Target: EfeO-type cupredoxin-like domain-containing protein, from Chloroflexota. Its sequence: MRKILLLSALAMMLAACGGNAEAGATAITVKVSEFAFDPNPITVSSGAPVELTLVNEGAVEHDFVVEVIPVEDVTTEGGMGEHEMSGGHEEPDLHISTAAGGTSVLRFTPTEPGTYQIICSVPGHKEAGMIGELIVK
Starting binder: QLRLSRKKRRHLRRFLREVRRVLRRSPSPRAVRAAAQFYGRFITTLLRLDDDDDDDVIEMVFRTAIDILRTIANQ
The structures and binding effects described here are all computed predictions; none has been measured.

## Candidate 1: positions 49, 60 and 68

Tyrosine in place of Leu49, leucine in place of Met60 and threonine in place of Ile68 are together a predicted gain for binding. The gain is plain, and all three are carried forward.

Position 49 lies in a loop of the binder, where leucine has no lasting contact and tyrosine only brushes the target's Glu127. Positions 60 and 68 lie on helix 3. Leu60 keeps methionine's packing against the target's Gly124 and Glu127. Thr68 still packs on the target's Glu34 and Phe35 but gives up Val60, which the binder's Thr71 now covers. The binder's Arg41 also gains a side-chain hydrogen bond to the backbone of the target's Ala128. That extra bond may help, but the replacements came together, so none can be credited alone.

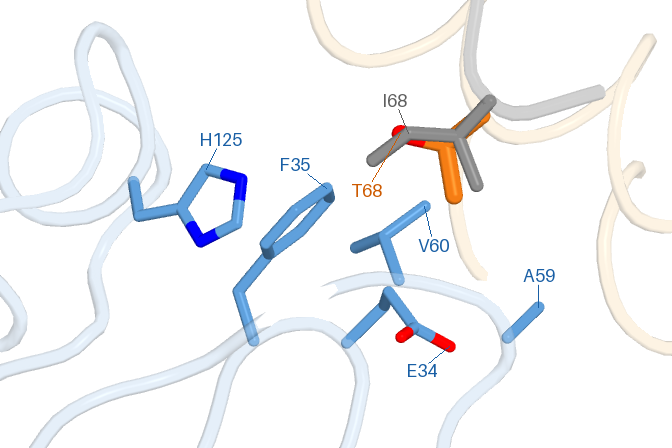
Threonine in place of Ile68, old side chain gray and new one orange, with the target's Glu34, Phe35, Ala59, Val60 and His125 in blue. The close-ups each come from a single predicted structure, whose polar contacts are dashed; the text goes by what most predictions agree on, which may be fewer bonds.

## Candidate 2: position 68

Were the binder to take on isoleucine in place of Thr68, the predicted result would be no real change in binding. The best design so far keeps its threonine.

Thr68 packs on the target's Glu34 and Phe35. Isoleucine does the same and reaches Val60 as well, a natural partner for a greasy side chain. In exchange, the binder's Thr71 loses its own packing on Val60. One contact seems to be traded for another, which would fit the even outcome.

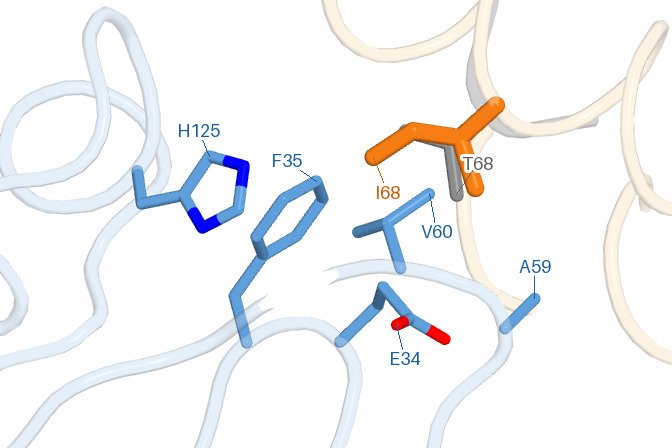
Isoleucine in place of Thr68, with the target's Glu34, Phe35, Ala59, Val60 and His125.

## Candidate 3: positions 30, 45 and 61

With isoleucine in place of Arg30, leucine in place of Thr45 and serine in place of Val61, the binder is expected to bind far less tightly. The best design so far stands.

Arg30 and Thr45 sit on helix 2. Arginine lightly touches the target's Glu57, Gly58 and Ala59, and threonine grazes Glu127. Val61, on helix 3, packs on Glu127 and Ala128. The model cannot place the changed binder reliably, so there are no new contacts to compare. Serine is smaller and more polar than valine and may pack less well, but the loss cannot be divided among the three.

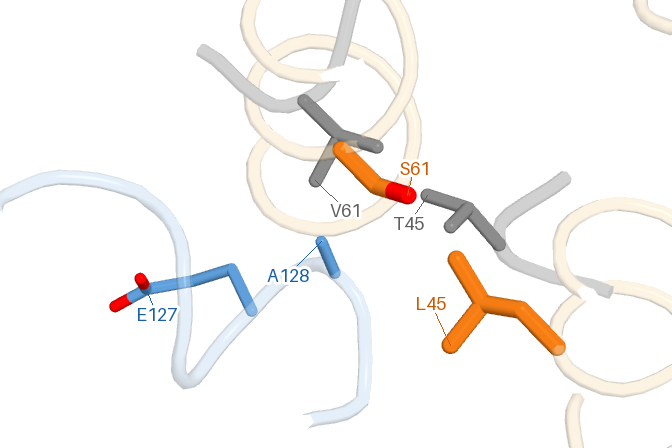
Serine in place of Val61 and leucine in place of Thr45, with the target's Glu127 and Ala128.

## Candidate 4: position 60

Tried glutamate in place of Leu60; binding to the target drops sharply, per model. Leucine stays.

Leu60 packs its greasy side chain on the target's Gly124 and Glu127. Glutamate still packs on Gly124, but it brings a negative charge close to Glu127, which is also negative. Repulsion between the two is the likely reason for the loss. Because this is the only change, the large drop belongs to it.

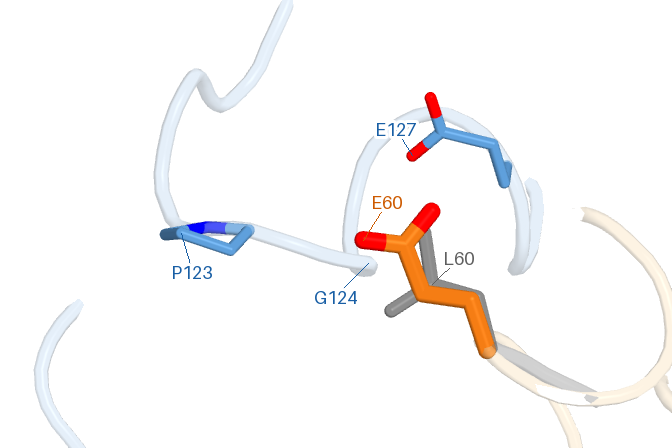
Glutamate in place of Leu60, with the target's Pro123, Gly124 and Glu127.

## Candidate 5: position 45

Tyrosine in place of Thr45 is a predicted loss for binding, a plain one, and it is not carried forward.

Thr45, on helix 2, makes only slight contact with the target's Glu127, and so does the much larger tyrosine. The contacts therefore do not explain the loss. What the result does show is that a bigger side chain here need not bring a bigger contact.

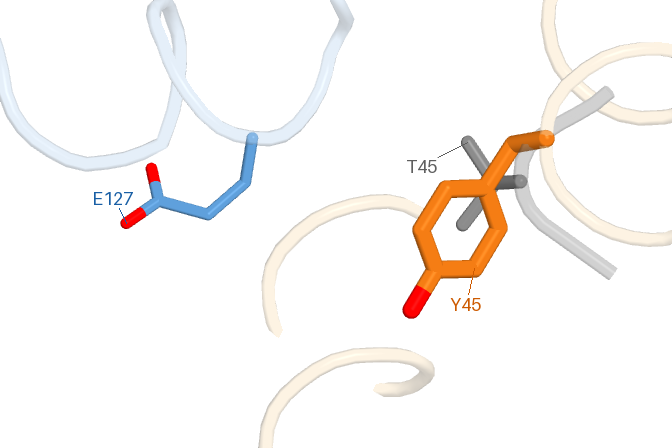
Tyrosine in place of Thr45, with the target's Glu127.

## Candidate 6: position 49

Were the binder to take on glycine in place of Tyr49, the predicted result would be no real change in binding. The best design so far keeps its tyrosine.

Tyr49, in the loop, grazes the target's Glu127. Glycine has no side chain to offer and makes no lasting contact. Since losing the whole aromatic ring costs nothing noticeable, that light touch probably contributes little.

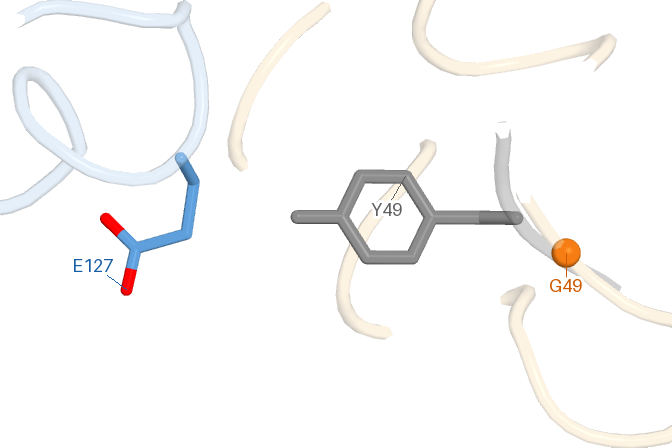
Glycine in place of Tyr49, with the target's Glu127.

## Candidate 7: positions 30, 41 and 75

With glutamine in place of Arg30, tyrosine in place of Arg41 and arginine in place of Gln75, the binder is expected to bind less tightly. The loss is plain, and the best design so far remains.

Arg41, on helix 2, packs on the target's Phe35, and its side chain hydrogen-bonds to the backbone of Phe35 and Ala128. Tyrosine packs on Glu34 and Phe35 but keeps only the bond to Phe35. Gln30 loses arginine's light touches, and the binder's Gln37 loses its hydrogen bond to the backbone of Glu34. Arg75, near the end of the chain, does gain packing and a hydrogen bond to the backbone of Ala59. The lost hydrogen bonds may outweigh that gain, though the three changes cannot be separated.

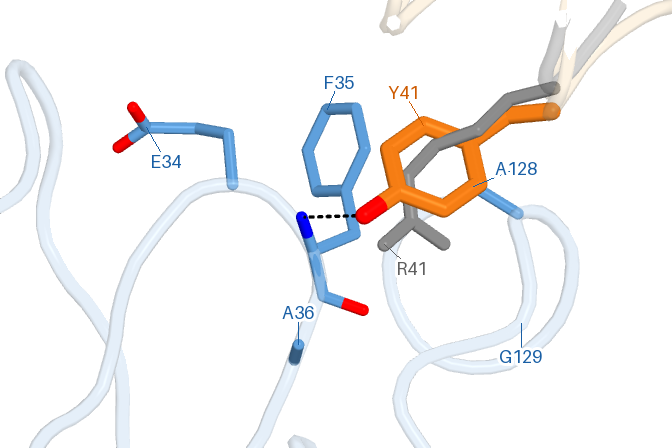
Tyrosine in place of Arg41, with the target's Glu34, Phe35, Ala36, Ala128 and Gly129.

## Candidate 8: positions 41, 60 and 68

Tried valine in place of Arg41, phenylalanine in place of Leu60 and alanine in place of Thr68; binding to the target drops sharply, per model. None is kept.

Val41 packs on the target's Phe35 and Ala128 but cannot form arginine's side-chain hydrogen bonds. Phe60 holds leucine's contacts with Gly124 and Glu127 and adds Pro123. Ala68 is left with faint touches on Glu34, Phe35 and Val60, where threonine packed on the first two. Lost hydrogen bonding at position 41 is a plausible contributor, but the shares remain unknown.

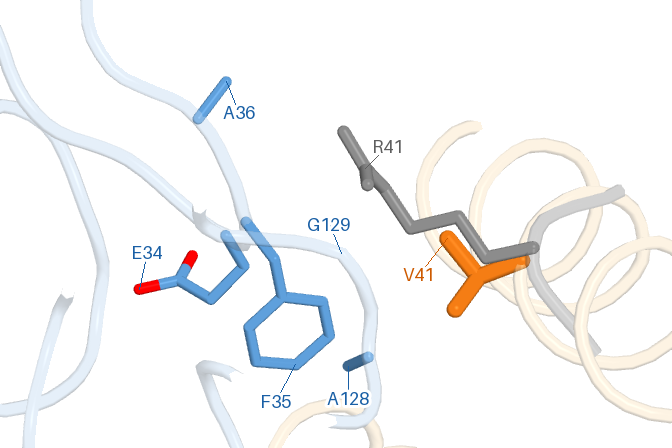
Valine in place of Arg41, with the target's Glu34, Phe35, Ala36, Ala128 and Gly129.

## Candidate 9: position 60

Histidine in place of Leu60 is a predicted loss for binding, and a large one. Leucine stays.

Histidine still packs on the target's Gly124 and Glu127, so the local contacts look preserved. Elsewhere, the binder's Arg41 loses its hydrogen bond to the backbone of Ala128, and Val57 no longer packs on Glu127. Arg30 and Gln75 pick up contacts with Ala59, evidently without making up the difference. A polar ring may simply suit this spot less well than a greasy side chain.

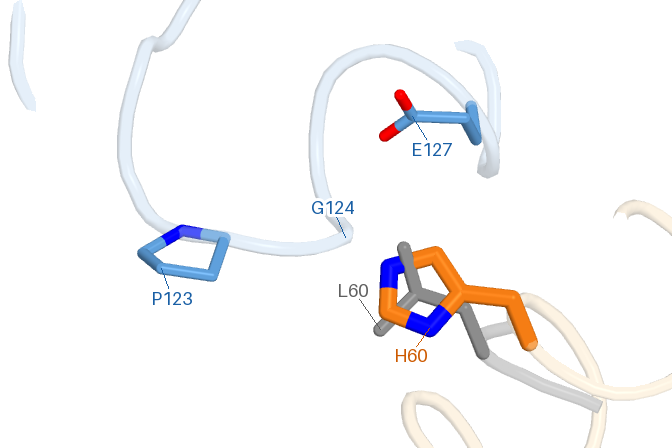
Histidine in place of Leu60, with the target's Pro123, Gly124 and Glu127.

## Candidate 10: positions 41, 60 and 75

Were the binder to take on phenylalanine in place of Arg41, aspartate in place of Leu60 and glycine in place of Gln75, the predicted result would be a large loss of binding. The best design so far is unchanged.

Phe41 packs on the target's Phe35 but gives up both of arginine's hydrogen bonds. Asp60 only skims Gly124, and Gly75 drops a faint contact with Ala59. The binder's Thr64 gains a hydrogen bond to the backbone of Pro123, while Thr71 leaves Val60. A short, charged side chain is a poor substitute for leucine's greasy packing, which probably accounts for part of the loss.

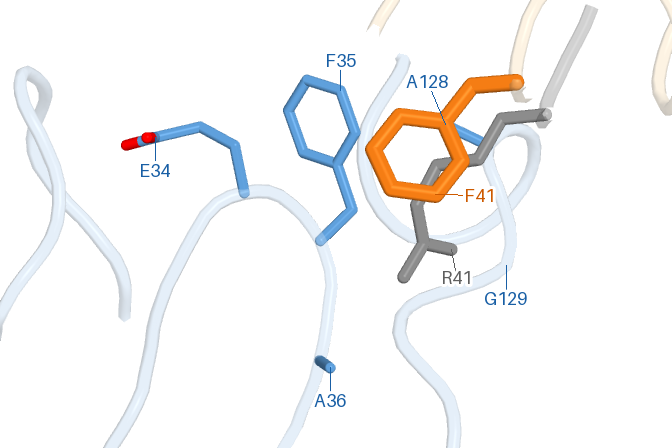
Phenylalanine in place of Arg41, with the target's Glu34, Phe35, Ala36, Ala128 and Gly129.

## Candidate 11: positions 30, 41 and 60

With glutamine in place of Arg30, lysine in place of Arg41 and asparagine in place of Leu60, the binder is expected to bind far less tightly. All three are set aside.

Lys41 keeps the positive charge and the packing on the target's Phe35, but not the hydrogen bonds to Phe35 and Ala128. Asn60 merely skims Gly124, and Gln30 has no lasting contact. The binder's Thr68 and Thr71 also lose packing, on Phe35 and Val60 respectively, while Thr64 gains a hydrogen bond to the backbone of Pro123. Polar asparagine probably replaces leucine's packing poorly, but it is not tested alone here.

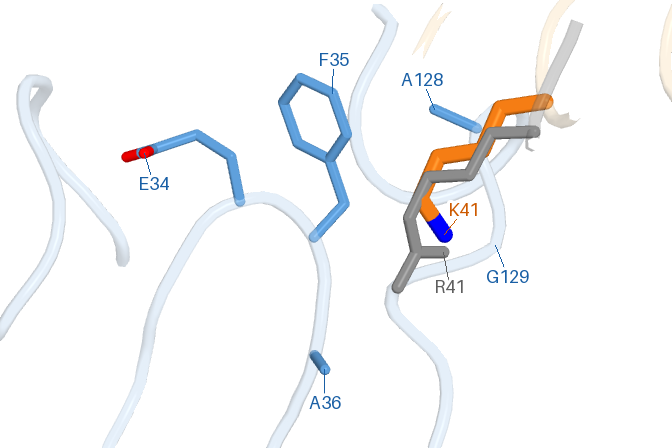
Lysine in place of Arg41, with the target's Glu34, Phe35, Ala36, Ala128 and Gly129.

## Candidate 12: positions 60, 64 and 71

Tried asparagine in place of Leu60, tryptophan in place of Thr64 and tryptophan in place of Thr71; binding to the target drops sharply, per model. The best design so far stands.

All three positions are on helix 3. Thr64 packs on the target's Phe35 and Gly124, and Thr71 on Val60. The model finds no dependable placement for the changed binder, so its contacts cannot be read. Two bulky tryptophans may be too large for places where threonine already packs, but asparagine is changed alongside them.

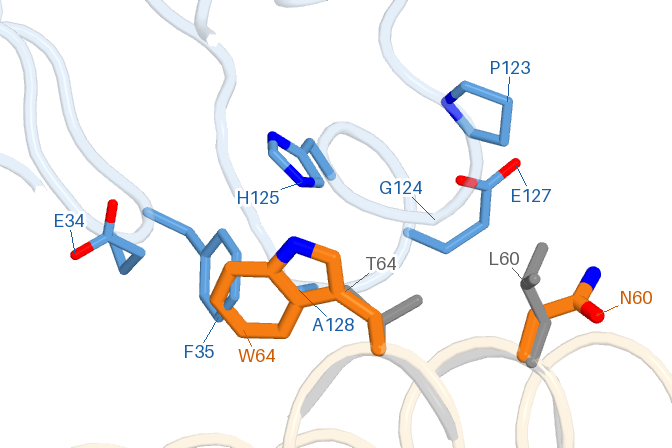
Tryptophan in place of Thr64 and asparagine in place of Leu60, laid onto the earlier design's pose, with the target's Glu34, Phe35, Pro123, Gly124, His125, Glu127 and Ala128.

## Candidate 13: position 33

Alanine in place of Arg33 is predicted to be binding-neutral. Arginine stays.

Arg33 is on helix 2 but has no lasting contact with the target, and neither does alanine. Removing a long, charged side chain that touches nothing would be expected to matter little.

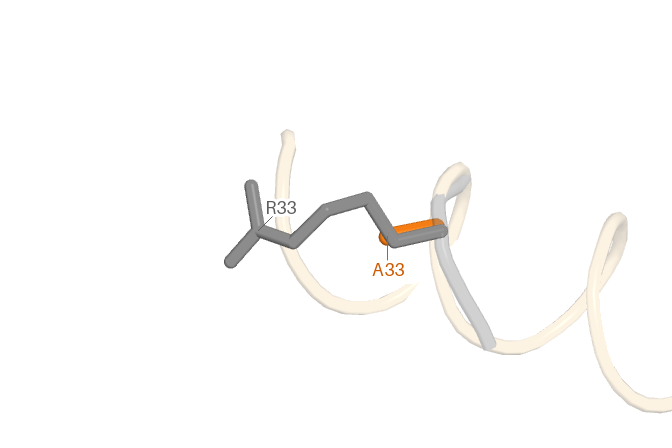
Alanine in place of Arg33, with no target residue close enough to be drawn.

## Candidate 14: position 30

Were the binder to take on isoleucine in place of Arg30, the predicted result would be a large loss of binding. Arginine stays.

Arg30 lightly touches the target's Glu57, Gly58 and Ala59. With isoleucine the model again settles on no trustworthy placement, so the contacts cannot explain the loss. One possibility is that a positive charge is useful near Glu57. Tested alone, this change is enough to cause a large drop, which leaves the parts played by Leu45 and Ser61 in candidate 3 open.

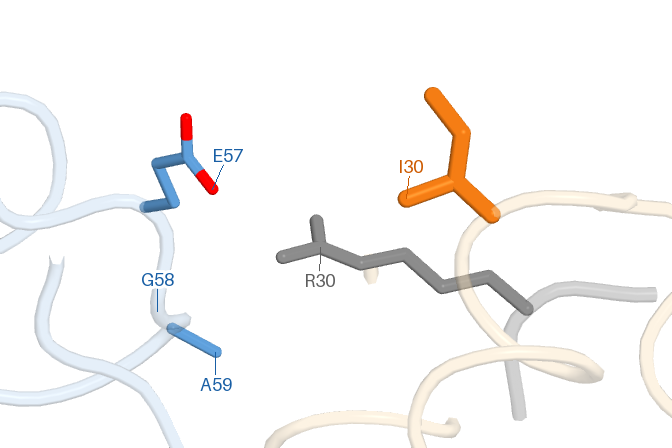
Isoleucine in place of Arg30, with the target's Glu57, Gly58 and Ala59.

## Candidate 15: position 65

With leucine in place of Ala65, the binder is expected to bind more tightly. The improvement is plain, and leucine is carried forward.

Ala65, on helix 3, has no lasting contact with the target. Leucine is larger and packs on the target's Phe35. A greasy side chain meeting an aromatic one is a likely source of the gain, and as the only change, it earns the credit.

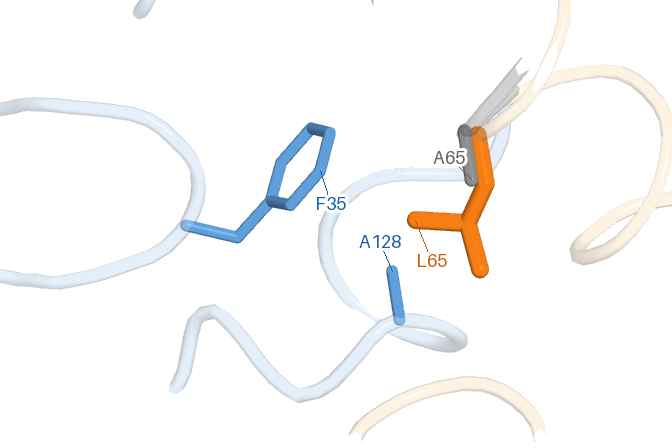
Leucine in place of Ala65, with the target's Phe35 and Ala128.

## Candidate 16: position 30

Tried lysine in place of Arg30; binding to the target holds steady, per model. Arginine is retained.

Lysine loses arginine's light touches on the target's Glu57, Gly58 and Ala59 but keeps the positive charge. That fits the idea that charge matters more here than those faint contacts.

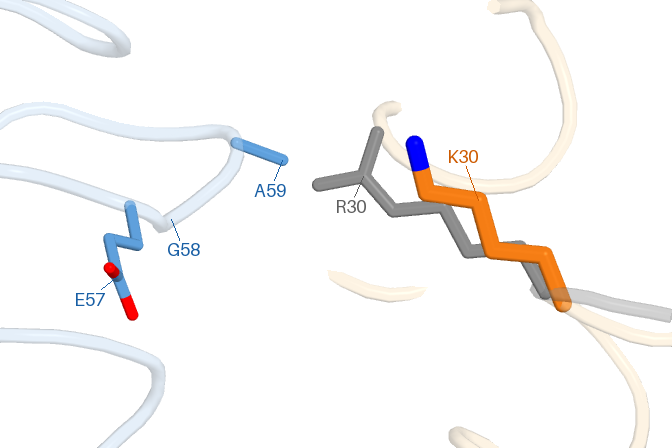
Lysine in place of Arg30, with the target's Glu57, Gly58 and Ala59.

## What this target wants from a binder

The overall best is candidate 15, with Tyr49, Leu60, Leu65 and Thr68, predicted to bind far better than the starting binder.
Final binder: QLRLSRKKRRHLRRFLREVRRVLRRSPSPRAVRAAAQFYGRFITTLLRYDDDDDDDVIELVFRTLIDTLRTIANQ

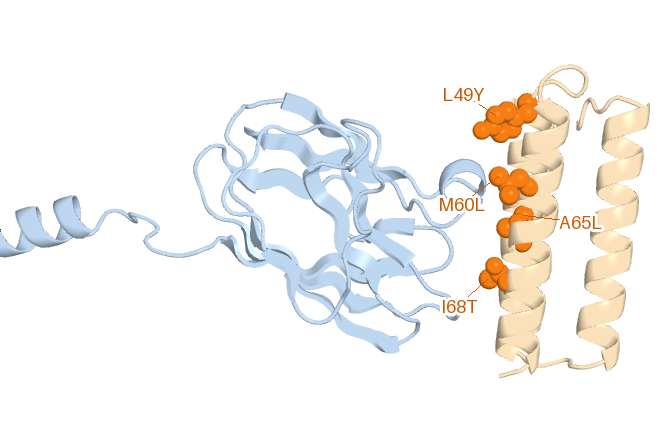
The whole final complex, target pale blue and binder pale orange, with the side chains that differ from the start as orange spheres.

The predictions favor a greasy face on helix 3. Position 60 wants leucine against the target's Gly124 and Glu127: glutamate and histidine are each costly alone, and aspartate, asparagine and phenylalanine appear only in losing combinations. Position 65 wants leucine on Phe35. Val57 and Val61 pack nearby on Glu127, though serine at 61 was never tested alone. Position 68 accepts threonine or isoleucine equally.

On helix 2, Arg41 is worth keeping for its hydrogen bonds to the backbone of Phe35 and Ala128. Every replacement there lost at least one of them and fared worse, but always in company. Position 30 favors a positive charge, arginine or lysine, and isoleucine is best avoided. Thr45 is better left alone than enlarged to tyrosine. Positions 33 and 49 look tolerant of the changes tried.

Above all, avoid negative charge beside Glu127, and do not assume that a preserved contact means preserved binding.